Engineer: A tyrosine on a helix of the flagellar protein FliJ lies against both interface helices of a 65-residue minibinder.

The FliJ target is: MKAFKYRFENVLSFREQEKKEIEVDYNAAVDEFKAVATELYDLLKRKEDVLQEQQGKMAVGFSMNEFHYYAKFINSLEKRIDELQNQVIQARSKMNWYENKLLNKTLEVKKFEKMREKDRDQYRTEMEQVEVVRLDELSTAMFRRHGIGG

The starting binder is: SIKPVLEIVALFIERGGGEIALRQFVRVVKKDYELEPLMEKLRKFESKEKEKMFKLFEEVYAEPN

Co-folded model of the target and the binder:
Amino acid sequence: MKAFKYRFENVLSFREQEKKEIEVDYNAAVDEFKAVATELYDLLKRKEDVLQEQQGKMAVGFSMNEFHYYAKFINSLEKRIDELQNQVIQARSKMNWYENKLLNKTLEVKKFEKMREKDRDQYRTEMEQVEVVRLDELSTAMFRRHGIGG
Amino acid sequence: SIKPVLEIVALFIERGGGEIALRQFVRVVKKDYELEPLMEKLRKFESKEKEKMFKLFEEVYAEPN
């Protein structure tokens, strides 16, 4: 019995390669999101710590020079935080776009995989029919030998 | 997708401290997600911090915009 050979195997392989390339882009977008999100959190945490430090100093005495220092520093943190918030939003949009692209390509690959399974089942059925004909031919040849003999 | 968001929030909860910072980060996430889809994904998410994440998301989403 000859081995099954799917006639569109090259197309399926090409679609699988396209999917792998999209997976790389998706994973890069996820990594970018995680990096920007972590930086945003670190700045939010720093701002929280600085505000707590400022509050503690106000309780025990606080110079005008210290007040202006904290005000300027907190303002610079807030500007950077605003920039990072926008970057997080953009990174999420990019990640979502690649996720949808990956989903669509995955469905294309599954369609070809199902077509391959159907073709393999049909091939198996055809080879079973060939075997039925072969067995019938052998039975006929055996009948002629034994029927003549006897 | 929401799963990387859940991973990041879980990590921040595990680090401890920064309660105000954590809530501010979730407020950024809130702009992109409705509560119900987020909760559905969270129910399936495997994390020791799942219950804290449920409470955190519900509290932040209940806040006015």
């Amino acid at each position: 019995m000859k081995a099954f050979k799917y006639r569109f195997e090259n197309v399926l392989s090409f679609r699988e390669q396209e999917k792998k390339e999209i997976e790389v882009d998706y994973n890069a977008a996820v990594d970018e999101f995680k990096a920007v999100a972590t930086e945003l959190y670190d700045l939010l945490k720093r701002k929280e710590d600085v505000l707590q430090e400022q509050q503690g100093k106000m309780a025990v005495g606080f110079s005008m020079n210290e007040f202006h220092y904290y005000a300027k520093f907190i303002n610079s943190l807030e500007k950077r935080i605003d920039e990072l918030q926008n970057q997080v939003i953009q990174a999420r949009s990019k990640m979502n776009w690649y996720e949808n692209k990956l989903l669509n390509k995955t469905l294309e690959v599954k369609k070809f995989e199902k077509m391959r399974e159907k073709d393999r089942d049909q091939y198996r059925t055809e080879m079973e029919q060939v075997e039925v004909v072969r067995l019938d031919e052998l039975s006929t040849a055996m009948f002629r030998r034994h029927g003549i003999g006897g | 997708s929401i799963k990387p968001v859940l991973e990041i929030v879980a990590l921040f909860i595990e680090r401890g401290g920064g309660e105000i910072a954590l809530r501010q980060f979730v407020r950024v996430v809130k702009k992109d997600y409705e509560l119900e889809p987020l909760m559905e994904k969270l129910r399936k998410f495997e994390s020791k911090e799942k219950e804290k994440m449920f409470k955190l998301f519900e509290e932040v989403y209940a806040e006015p915009n």

Analyst: Every structure and outcome here is computed rather than measured.

Engineer: Should F12L/G18A be considered a gain-of-binding variant?

Analyst: No, it loses predicted binding heavily. Binder F12 rests against target T38 and Y41, while the binder's loop residue G18 only grazes FliJ. The variant has no reliable placement. Losing the ring or the glycine's flexibility could be responsible; this step cannot separate them.

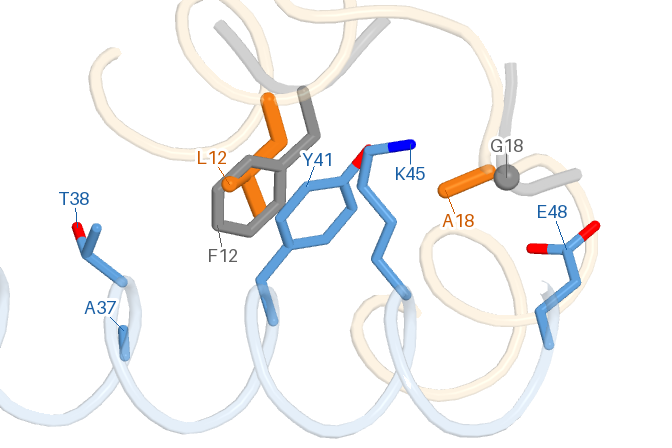
F12L/G18A near target T38, Y41 and E48, with old side chains gray, new ones orange and target residues blue. The close-ups each come from a single predicted structure, whose polar contacts are dashed; the text follows the consensus of the predictions, so the two can differ.

Engineer: Does V5W make this a weaker binder?

Analyst: Yes, weaker in the prediction. V5, in the binder's first helix, touches target F33. Tryptophan keeps that contact and also reaches target V88 and R92, so the contacts alone don't explain the loss.

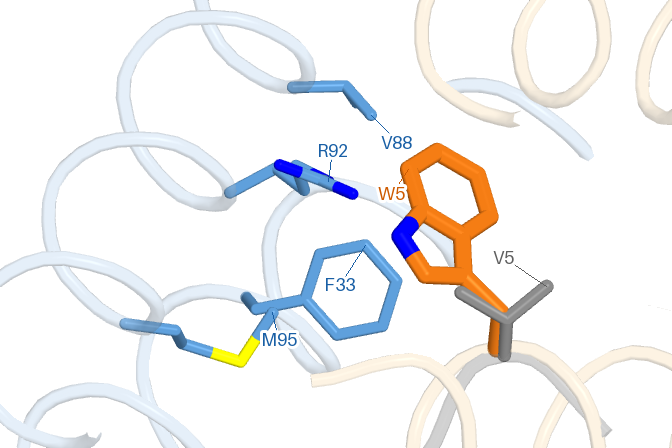
V5W beside target F33, V88, R92 and M95.

Engineer: Describe the binding consequence of V5A.

Analyst: A steep predicted decline. The binder no longer docks convincingly, perhaps because alanine is too short to cover target F33. With tryptophan also losing, this position seems to suit a medium-sized side chain.

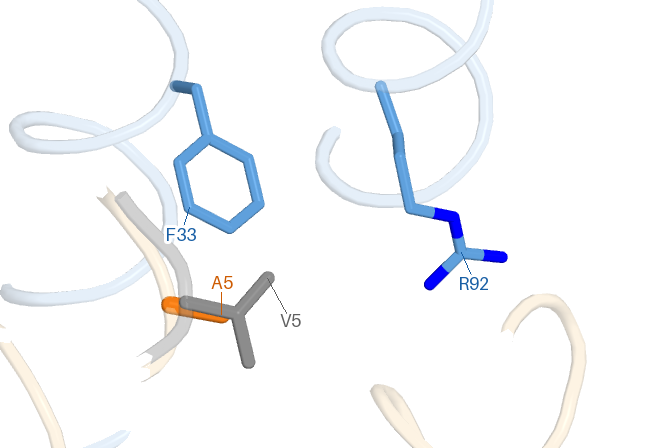
V5A with target F33 and R92.

Engineer: Will FliJ be bound less tightly after R15T?

Analyst: Yes, far less tightly, as modelled. R15, on the binder's first helix, forms a salt bridge with target D42. With threonine the binding mode is uncertain, plausibly because a short, neutral side chain cannot replace that pairing.

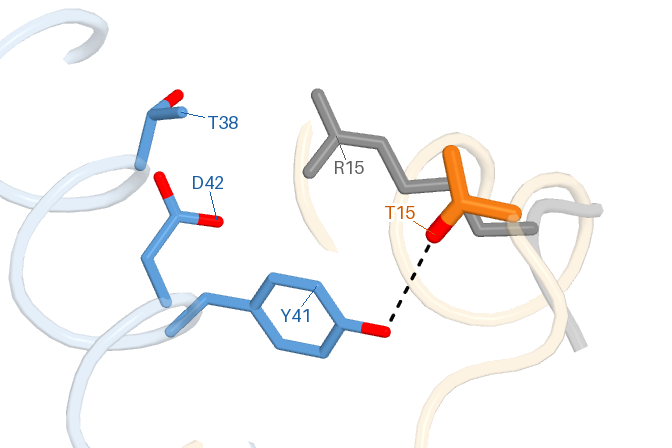
R15T near target T38, Y41 and D42.

Engineer: Is binding enhanced by S1E?

Analyst: Yes, predicted binding is enhanced, and this becomes the current lead. The binder's first residue keeps its backbone hydrogen bond to target E99, adding a salt bridge to target R92 and contact with N96. These apparently outweigh the like charge of nearby E99.

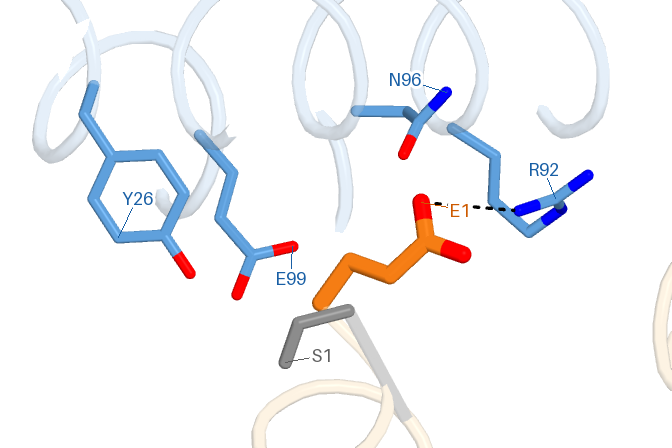
S1E among target R92, N96 and E99.

Engineer: On that lead, does E7Q/Y33K count as a gain of binding?

Analyst: No, it is predicted to lose binding. Binder E7's salt bridge with target K34 becomes a hydrogen bond. Binder Y33 lies against target R92, whereas lysine finds no stable partner. Binder E1 also loses target R92 and N96, although V5 gains contact with R92. Neither mutation can be blamed alone.

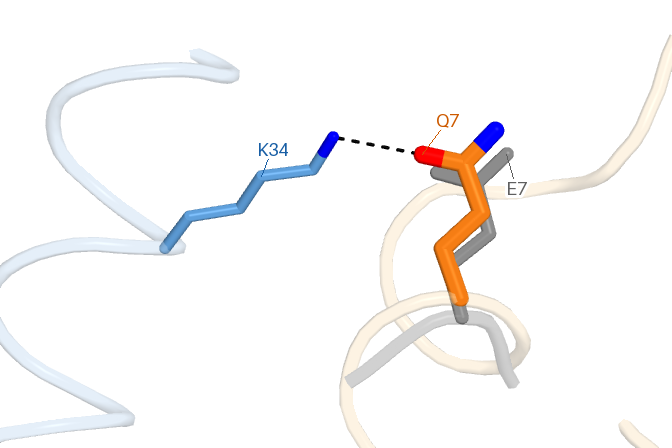
E7Q opposite target K34.

Engineer: Does A21E leave the binder weaker?

Analyst: Yes, much weaker by prediction. A21, in the binder's second helix, nestles among target Y41, L44 and K45, with a backbone hydrogen bond to E48. Glutamate yields no dependable complex, probably because it crowds this spot and brings negative charge near E48.

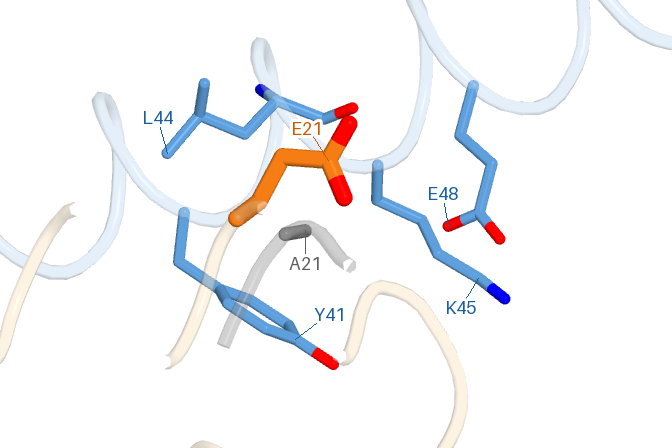
A21E among target Y41, L44, K45 and E48.

Engineer: What is the predicted consequence of P4I?

Analyst: Decline. P4, in the binder's first helix, touches target V30, F33 and M95. Isoleucine keeps these and adds target K34, but binder E7 loses its salt bridge to that lysine, which may be a poor trade.

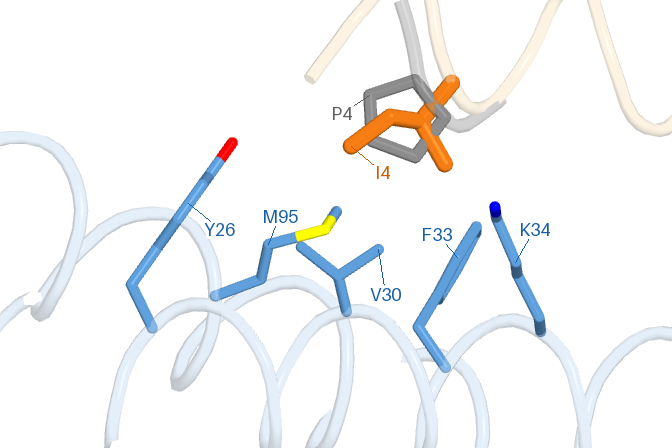
P4I with target V30, F33, K34 and M95.

Engineer: Will the target be held less tightly after E7K/I8R?

Analyst: Yes, the expected hold is far looser. In the current lead, binder E7 pairs with target K34, and binder I8 lies against target F33 and K34. The variant cannot be placed with confidence. Added positive charge facing K34 is a likely cause, though each mutation's share is unknown.

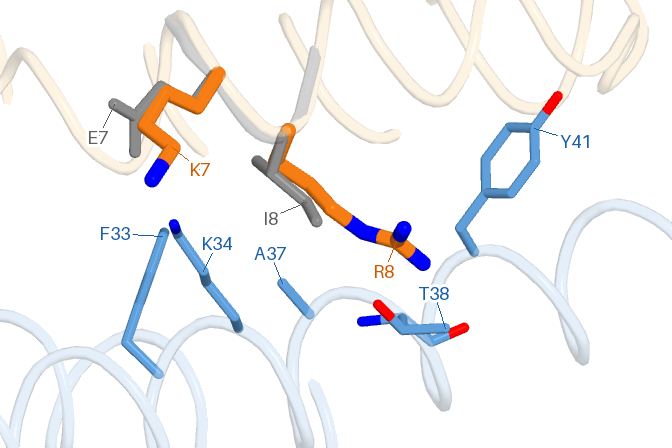
E7K/I8R laid onto the earlier design's pose, near target F33, K34 and T38.

Engineer: Does I8K alone enhance binding?

Analyst: No, computed binding is essentially unaltered, and the current lead stays. Lysine gives up target F33, keeps K34 and hydrogen-bonds to T38, while binder I20 gains a backbone hydrogen bond to target E48. These may cancel out. Positive charge at binder position 8 thus seems tolerable in itself.

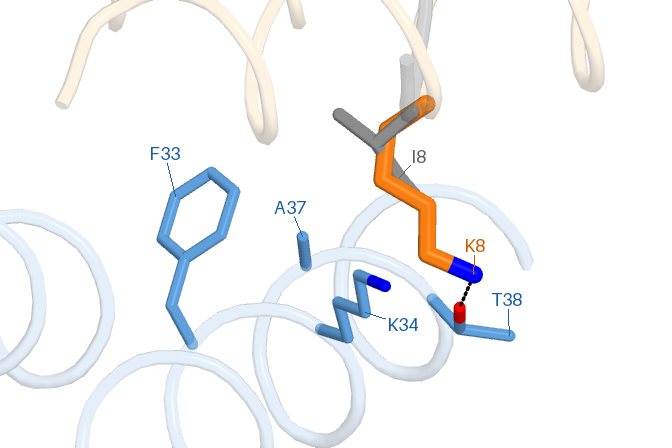
I8K beside target F33, K34 and T38.

Engineer: Should E1S/R15K be considered a gain-of-binding variant?

Analyst: Yes, it gains predicted binding and becomes the current lead. Restoring serine drops the contacts with target R92 and N96 and removes the like charge beside E99. Binder K15 keeps the salt bridge to target D42, and binder F12 now also touches target A37. This variant is simply the start plus R15K, yet it beats S1E, which beats the start. Lysine therefore improves on arginine, perhaps because its shorter reach lets the helix sit closer.

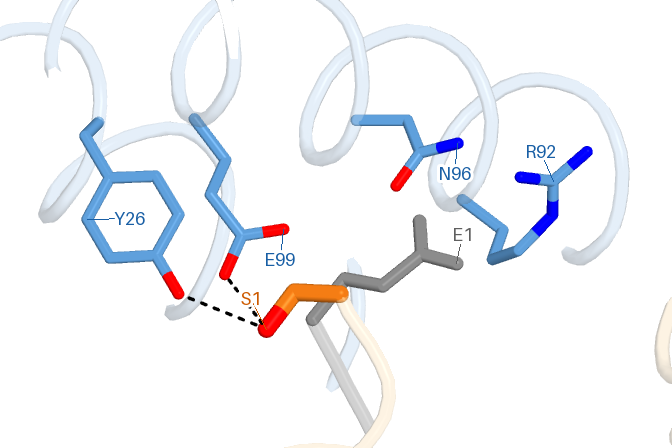
E1S near target R92, N96 and E99.

Engineer: Does adding D32M make it a weaker binder?

Analyst: Not weaker; stronger in the prediction, and it is carried forward. D32, in the binder's second helix, touches target R92 and forms a salt bridge with it. Methionine gives up the bridge but keeps the contact, makes a backbone hydrogen bond to R92 and reaches target V88 and I89. Covering those nonpolar residues seems to pay, even though binder P4 and I8 lose target F33.

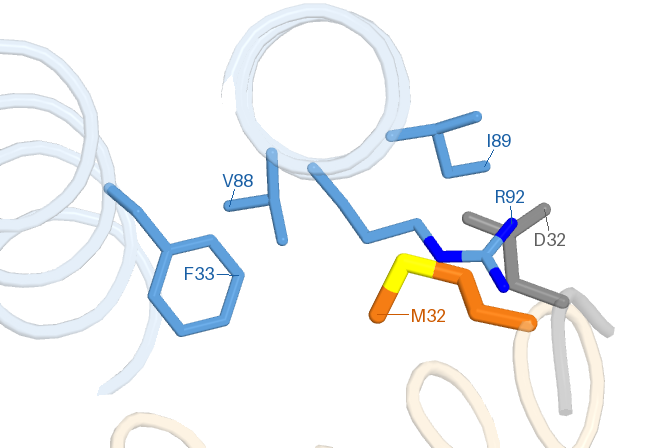
D32M with target V88, I89 and R92.

Engineer: Sum up the binding consequence of F25T.

Analyst: A large computed decline. F25, in the binder's second helix, covers target A37 and L40, and with threonine no trustworthy arrangement emerges. A small polar side chain presumably leaves that hydrophobic patch unfilled.

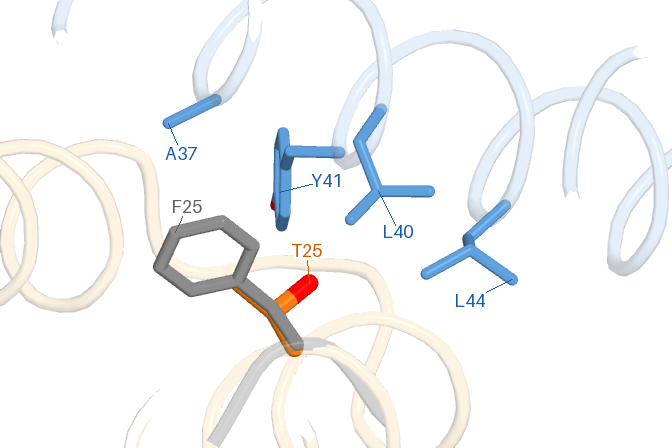
F25T near target A37, L40, Y41 and L44.

Engineer: Will FliJ be bound less tightly after M32F?

Analyst: No, about equally tightly as modelled, so the current lead keeps methionine. Phenylalanine still lies against target I89 and R92, without the V88 contact or the backbone hydrogen bond. Its broad ring may compensate.

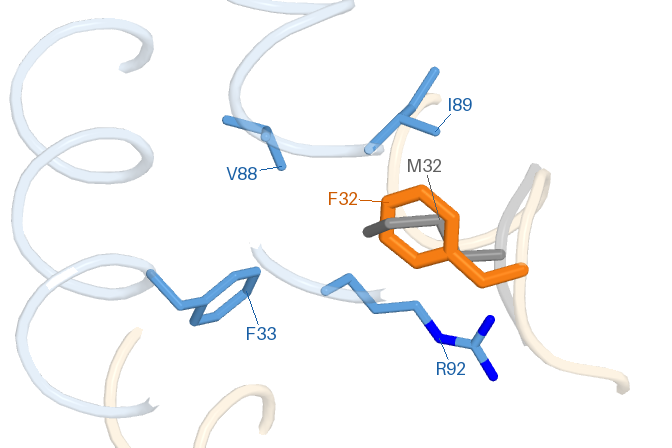
M32F beside target V88, I89 and R92.

Engineer: Is binding enhanced by G18Y/A21L?

Analyst: No, predicted binding is greatly diminished. Binder Y18 leans on target E48, which glycine only brushes. Binder L21 touches target L44, K45 and E48, but lacks alanine's Y41 contact and backbone hydrogen bond. Binder F12 also loses target A37, and binder I20 loses E48. The added bulk may push the helices off FliJ, but neither mutation is isolated.

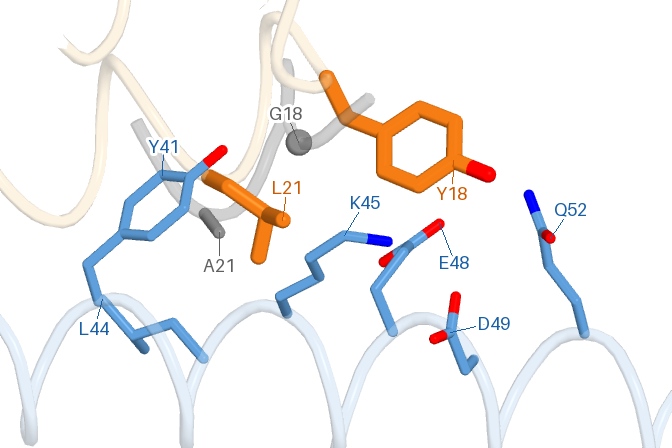
G18Y/A21L among target Y41, L44, K45 and E48.

Engineer: Is Y33E a gain-of-binding variant?

Analyst: No, it suffers a large predicted loss. The binder's loop tyrosine rests on target R92, whereas glutamate makes no lasting contact despite its complementary charge. Binder M32 loses target V88, I89 and its backbone hydrogen bond to R92, although binder V29 gains such a bond. The ring may help hold this region in place.

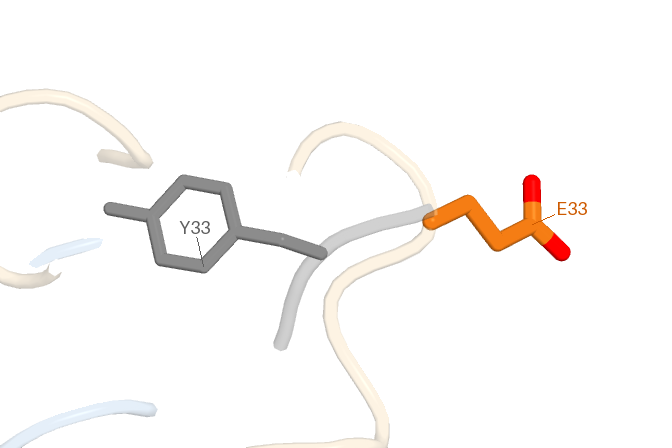
Y33E, with the old binder laid onto the new pose.

Engineer: Which design ranks highest overall?

Analyst: The start with R15K/D32M, which is predicted to bind far better than the starting binder and has a confidently modelled interface.

Its sequence is: SIKPVLEIVALFIEKGGGEIALRQFVRVVKKMYELEPLMEKLRKFESKEKEKMFKLFEEVYAEPN

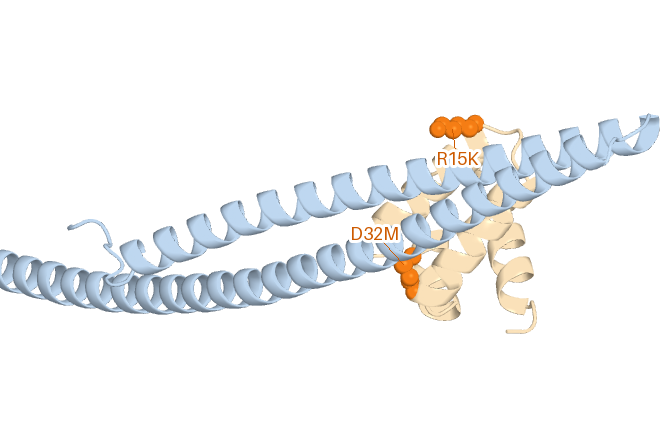
The whole final complex, with FliJ pale blue, the binder pale orange and the R15K/D32M side chains as orange spheres.

Engineer: What does this target want from a binder?

Analyst: The predictions favor close nonpolar packing along FliJ's helices. Around target Y41, they favor a small A21 on the binder, an aromatic F25 over target A37 and L40, and probably F12 and G18, though those change only alongside other mutations. Near target V88, I89 and R92, they favor methionine or phenylalanine at binder position 32, followed by tyrosine. On the binder's first helix, they favor proline at 4, valine at 5, probably glutamate at 7 opposite target K34, and a positive residue at 15 facing target D42. Lysine ranks best there, although its salt bridge is not evident in the final model.

Binder position 8 accepts isoleucine or lysine, and glutamate at 1 helps alongside R15 but is untested with K15. The predictions argue against shrinking binder V5 or F25, putting tryptophan at 5, removing the charge at 15, crowding 18 and 21 together, making both 7 and 8 positive, or placing glutamate at 21 or 33.